Client: What chemical problem does the DUF2949 domain-containing protein from Cyanophyceae pose for a binder?

Consultant: Its largely helical site mixes greasy side chains with acids and amides, which need new partners when a binder displaces their water. All structures and binding outcomes here are computed, not measured.

Client: The target is: MPEPTHLIQFLTDELQVSSNSIALALQHCEQSPNLLPIVLWQYGLINLTELEQTFDWMAASTCVVSNLHYICPS

The starting 74-residue minibinder, our first reference, is: LEKYRRRFARLLREQTALSPEMKRKWMANFDRALAKFARFIEARGGMSEAEKDRIMGKIIRFFRAVIQDWIANN

This is the structural model for those sequences.
């Protein structure tokens, strides 16, 4: 599974999520890194507003959108 | 969760650049993601319908951005 470097950078830089929290959440993503914000939210590491901000950022980011084509049908 | 599935289906109908086969594949892909997200919402609990509508709207917009990027590259 490719590591979502740009997403992780957003979480640490803009939302100040700790690297340890991100590492723990990644263990629970079940091979889908676009679930990382949802897992963080599920465990209370980000709030709902921060989850919404993350999806807004992902939808607006050309780099992230292009890297997330793995949700496309094969 | 059926209302969000219907909202995505309407979005797919509006994508004239997608063949009917591709629309079926994207619908299946959304259904898989929706099932995973529903599991996380249920595990969290305590989410209002308004909160669910807001985050689901953002997730659908994210899928739209990925589809549009895929169309542009294929």
């Amino acid at each position: 599974m490719p590591e979502p470097t740009h997403l992780i950078q957003f979480l640490t830089d803009e939302l100040q999520v700790s690297s340890n929290s991100i590492a723990l959440a990644l263990q629970h993503c079940e091979q889908s890194p676009n679930l990382l914000p949802i897992v963080l939210w599920q465990y209370g590491l980000i709030n709902l507003t921060e989850l919404e901000q993350t999806f807004d950022w992902m939808a607006a980011s050309t780099c992230v959108v292009s890297n997330l084509h793995y949700i496309c049908p094969s | 969760l059926e209302k969000y599935r219907r909202r995505f289906a309407r979005l797919l109908r509006e994508q004239t650049a997608l063949s009917p086969e591709m629309k079926r594949k994207w619908m299946a892909n959304f259904d898989r993601a929706l099932a995973k997200f529903a599991r996380f919402i249920e595990a969290r609990g305590g989410m209002s319908e308004a909160e669910k509508d807001r985050i689901m709207g953002k997730i659908i917009r994210f899928f739209r951005a990925v589809i549009q990027d895929w169309i542009a590259n294929n």

Replacing binder Ile55 with Val and Asp69 with Leu would impair recognition. True?

Consultant: Not true; predicted recognition stays about steady, and the reference stands. Val55 trades target Leu51 and Phe55 for Leu48. Leu69 gives up hydrogen bonds to target Ser66 and His69 but meets Val64 and Leu68, perhaps compensating.

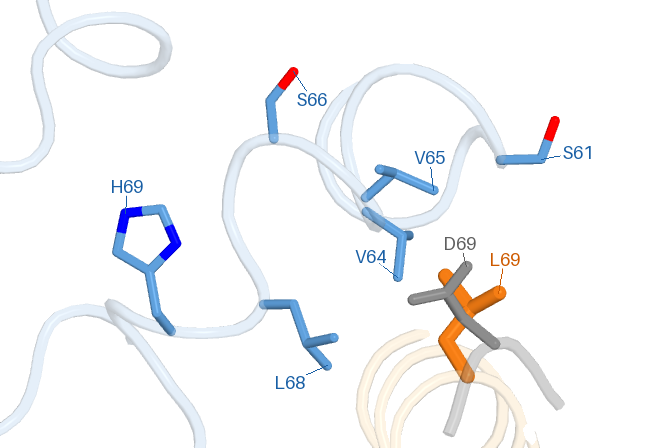
Asp69 to Leu, old side chain gray and new orange, with target Val64, Val65, Ser66, Leu68 and His69 in blue. Only one of the repeated predictions is pictured each time, with dashes for its possible hydrogen bonds; the text counts only contacts that most of the models share.

Client: What happens to affinity with Trp26 to Phe and Phe62 to His?

Consultant: Predicted affinity falls, and no reliable pose emerges. In the reference, Trp26 touches target Cys72 and Pro73, while Phe62 lies against target Phe55, Met58, Ala59 and Leu68. Polar histidine may suit that greasy patch poorly, but this step cannot separate the replacements.

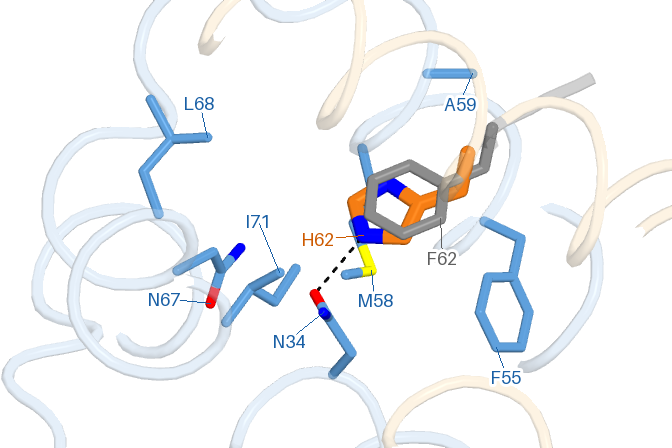
Phe62 to His, with target Phe55, Met58, Ala59 and Leu68.

Client: How would Glu2 to Arg with Trp26 to Phe change the interaction?

Consultant: It would strengthen it, the models predict, making this the reference. Contacts don't explain why: position 2 has no stable target partner either way, and Phe26 loses tryptophan's contacts.

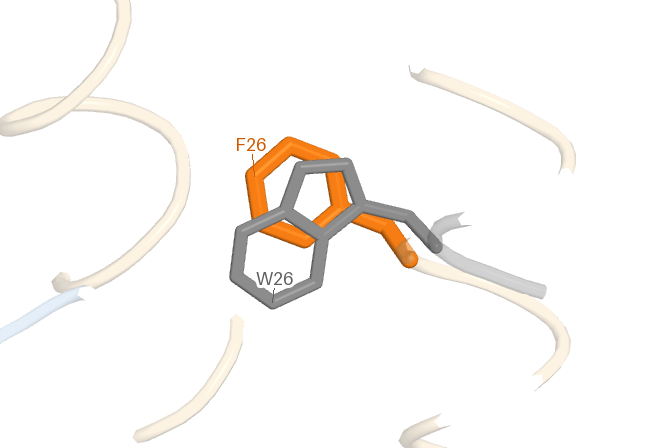
Trp26 to Phe, with the old binder overlaid on the new pose and no target residue near enough to draw.

Client: Does the variant with Phe37 to Leu and Asp69 to Ile bind less or more avidly?

Consultant: Less avidly, by prediction, and its placement is uncertain. In the reference, Phe37 rests on target Trp41 and Asp69 has no lasting contact. Lost aromatic packing is plausible, though either replacement could be responsible.

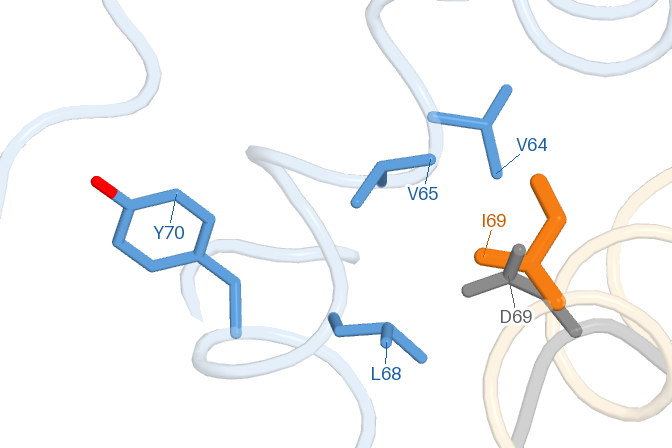
Asp69 to Ile, with target Val64, Val65, Leu68 and Tyr70.

Client: Does Ile55 to Tyr with Phe62 to Tyr compromise binding?

Consultant: Yes, predicted binding suffers greatly, leaving no trustworthy pose. The reference's Ile55 meets target Leu48, Leu51 and Glu52, and its Phe62 meets target Asn34, Phe55, Met58 and Ala59. Extra bulk and hydroxyls may fit these largely nonpolar spots badly.

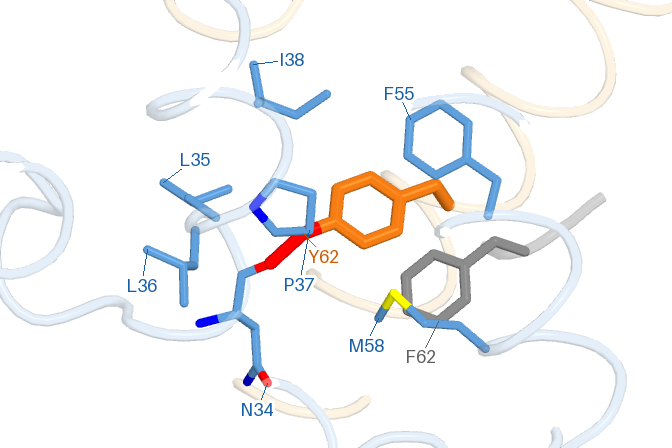
Phe62 to Tyr, with target Asn34, Ile38, Phe55 and Met58.

Client: Phe62 to Met alone would impair recognition. True?

Consultant: True, predicted recognition is impaired. Methionine keeps target Phe55 and Met58 and adds Ile71, but loses Asn34 and Ala59. Despite contacts gained elsewhere, a flexible chain seems a poor substitute for the flat ring.

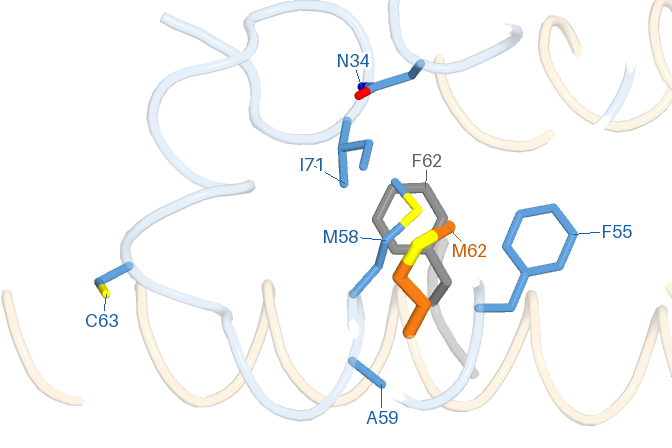
Phe62 to Met, with target Phe55, Met58, Ala59 and Ile71.

Client: What happens to affinity with Phe63 to Tyr?

Consultant: Computed affinity rises, and this becomes the reference. Phe63, in binder helix 3, only grazes target Asn34, whereas tyrosine hydrogen-bonds to it. The added hydroxyl probably helps because it finds a polar partner.

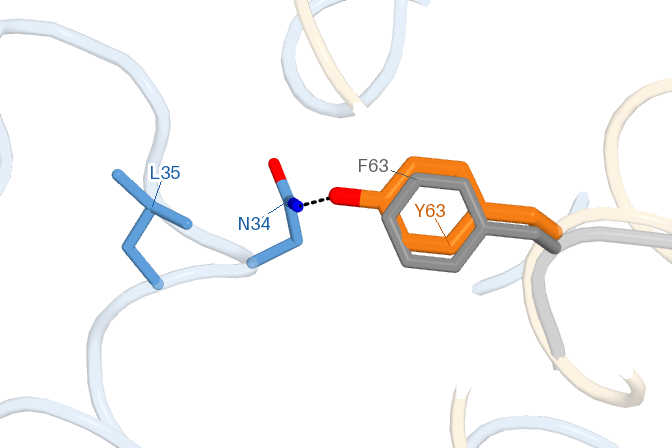
Phe63 to Tyr, with target Asn34 and Leu35.

Client: How would Arg54 to Leu change the interaction?

Consultant: It is predicted to weaken it sharply. Leucine still touches target Glu52 but cannot form arginine's salt bridge, and binder Met47 loses target Leu48. The charge pairing appears important.

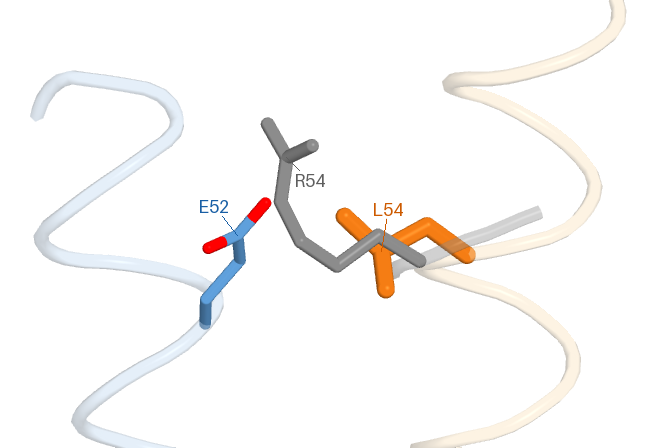
Arg54 to Leu, with target Glu52.

Client: Does the Glu51 to Ile variant bind less or more avidly?

Consultant: Far less avidly, in the models. Both side chains touch target Leu48, so that contact doesn't explain it. Binder Met47 and Arg54 lose packing against target Leu48 and Glu52 respectively, suggesting an indirect effect.

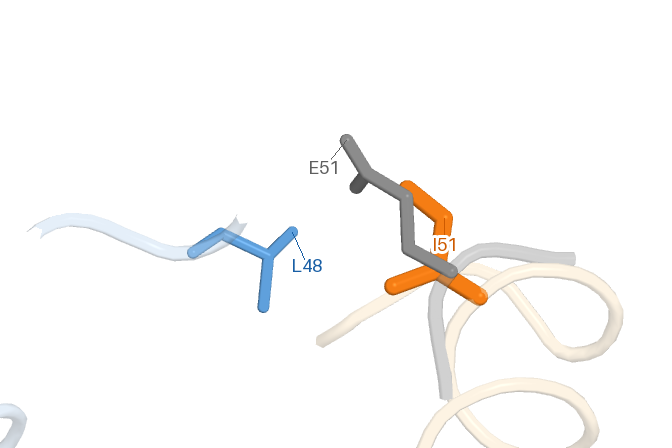
Glu51 to Ile, with target Leu48.

Client: Does Ala33 to Val compromise binding?

Consultant: No, it's a predicted improvement and becomes the reference. Ala33, in binder helix 2, scarcely reaches target Leu35 and Ile38. Valine nestles against both, probably filling a hydrophobic gap. Binder Arg32 also gains a salt bridge to target Glu30.

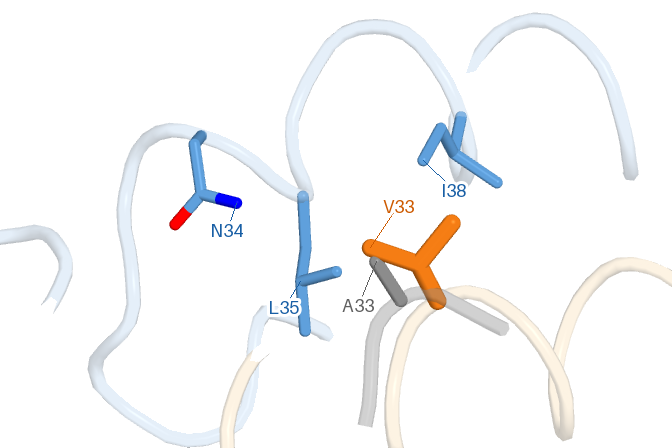
Ala33 to Val, with target Asn34, Leu35 and Ile38.

Client: Phe40 to Glu would impair recognition. True?

Consultant: Not true; modelled recognition is about level, so the reference stays. Phenylalanine leans on target Trp41 and Gln42, while glutamate touches and hydrogen-bonds to Trp41, perhaps offsetting polar contacts lost elsewhere. A ring seems dispensable here.

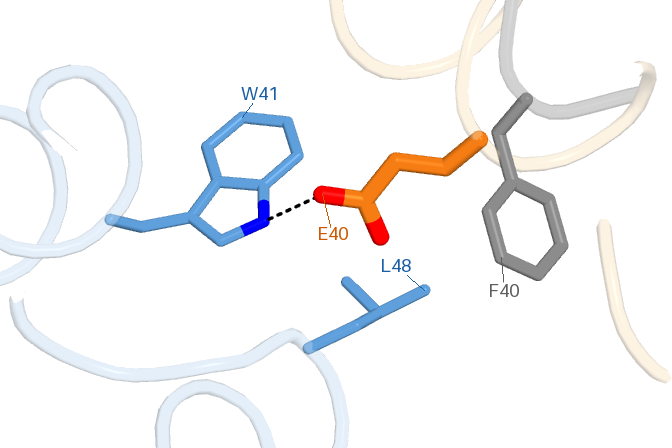
Phe40 to Glu, with target Trp41 and Leu48 and the old binder overlaid on the new pose.

Client: What happens to affinity with Phe40 to Ser and Arg44 to His?

Consultant: Expected affinity rises, and both enter the reference. Ser40 retains contact with target Trp41 and Gln42. Arg44 hydrogen-bonds to the target's Gln42 backbone, whereas His44 lies against target Trp41 and bonds to its backbone and side chain. Binder Ile41 joins in. Enclosing the tryptophan may explain the gain, though neither replacement is isolated.

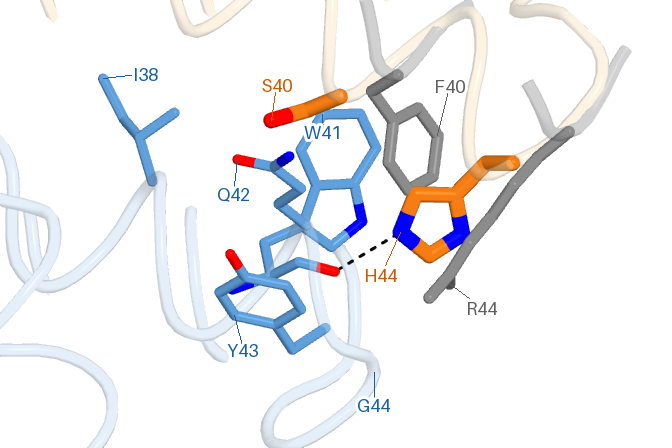
Phe40 to Ser and Arg44 to His, with target Ile38, Trp41 and Gln42.

Client: How would Asn29 to Ala with Ser40 to Met change the interaction?

Consultant: It would weaken it greatly, by prediction. Ala29 forfeits hydrogen bonds to target Ser32, Asn34 and the Ile71 backbone, while Met40 keeps target Trp41 and swaps Gln42 for Leu48. The lost polar network is a plausible cause, but methionine may contribute.

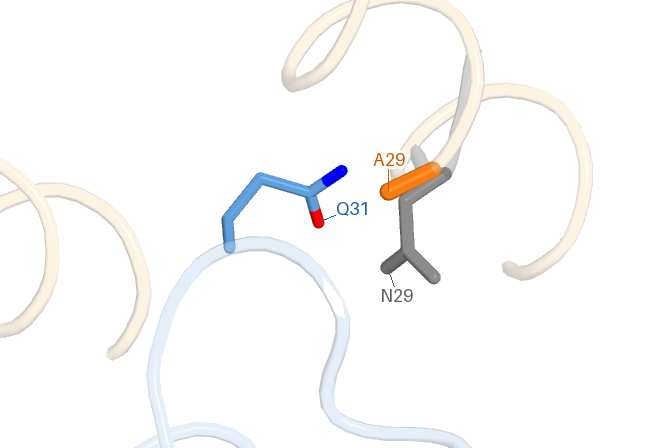
Asn29 to Ala, with target Gln31 and the old binder overlaid on the new pose.

Client: With binder Ile41 to Asp, is binding less or more avid?

Consultant: Much less avid, as computed, and the pose changes. Isoleucine sits against target Trp41, while aspartate finds no consistent partner. A carboxylate is probably costly to bury beside that ring.

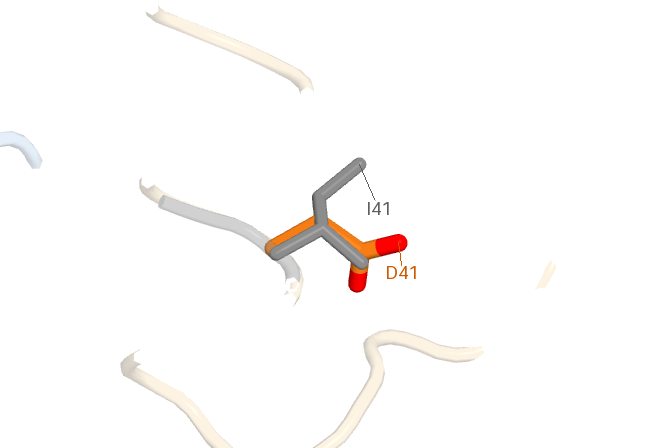
Ile41 to Asp, with the old binder overlaid on the new pose and no target residue near enough to draw.

Client: Does Ile59 to Lys with Ala65 to Met compromise binding?

Consultant: Yes, severely in the predictions, which yield no dependable pose. In the reference, Ile59 touches target Phe55 and Ala65 touches target Val65. Buried charge, crowding or both could be responsible.

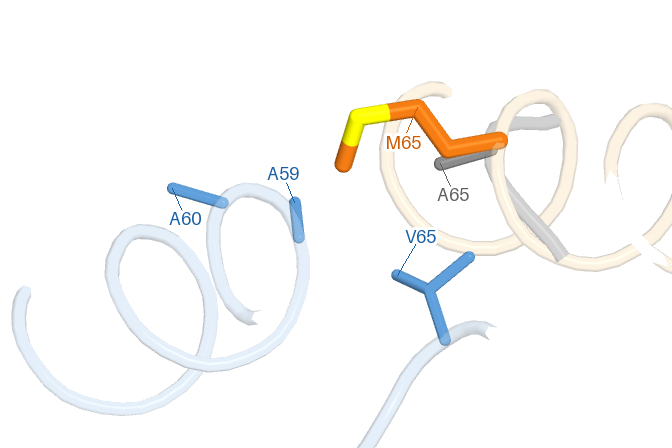
Ala65 to Met, overlaid on the earlier pose, with target Ala59, Ala60 and Val65.

Client: Met22 to Trp would impair recognition. True?

Consultant: Not true; predicted recognition holds roughly steady, and the reference remains. Methionine just brushes target Leu68, while tryptophan contacts Pro73 and hydrogen-bonds to its backbone. Binder Phe26 loses target Leu68, and binder His44 loses a hydrogen bond to target Trp41, possibly cancelling the benefit.

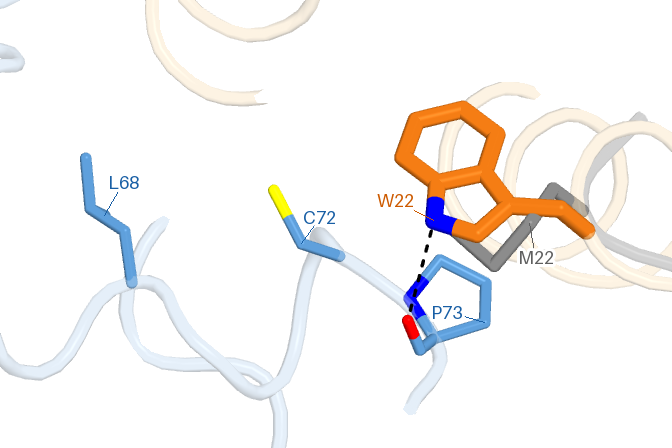
Met22 to Trp, with target Leu68, Cys72 and Pro73.

Client: Which design ranks best overall?

Consultant: The one carrying Glu2 to Arg, Trp26 to Phe, Ala33 to Val, Phe40 to Ser, Arg44 to His and Phe63 to Tyr. Its predicted binding is far better than the start's, with a confidently modelled interface.

Its sequence is: LRKYRRRFARLLREQTALSPEMKRKFMANFDRVLAKFARSIEAHGGMSEAEKDRIMGKIIRFYRAVIQDWIANN

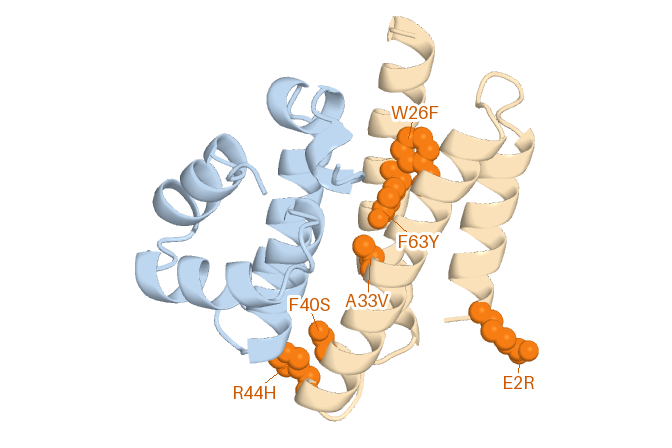
The final complex, target pale blue and binder pale orange, with side chains that differ from the start as orange spheres.

Client: What does this target want from a binder?

Consultant: The predictions favor hydrophobic packing from binder helices 2 and 3: Val33 against target Leu35 and Ile38, Ile41 against target Trp41, and the Phe62 ring against target Phe55 and Met58. They also favor matched polar groups, with binder Tyr63 bonding to target Asn34 and positive Arg54 pairing with target Glu52, plus retention of binder Glu51. Paired replacements lend less certain support to the binder's hydrogen-bonding Asn29, aromatic Phe37, Ser40 with His44, and aliphatic residues at 55 and 59.

They disfavor aspartate at binder position 41, isoleucine at 51, leucine at 54 and methionine at 62. Polar rings at 62, a bulky ring at 55 and charge at 59 also look risky, though each appears only alongside another replacement.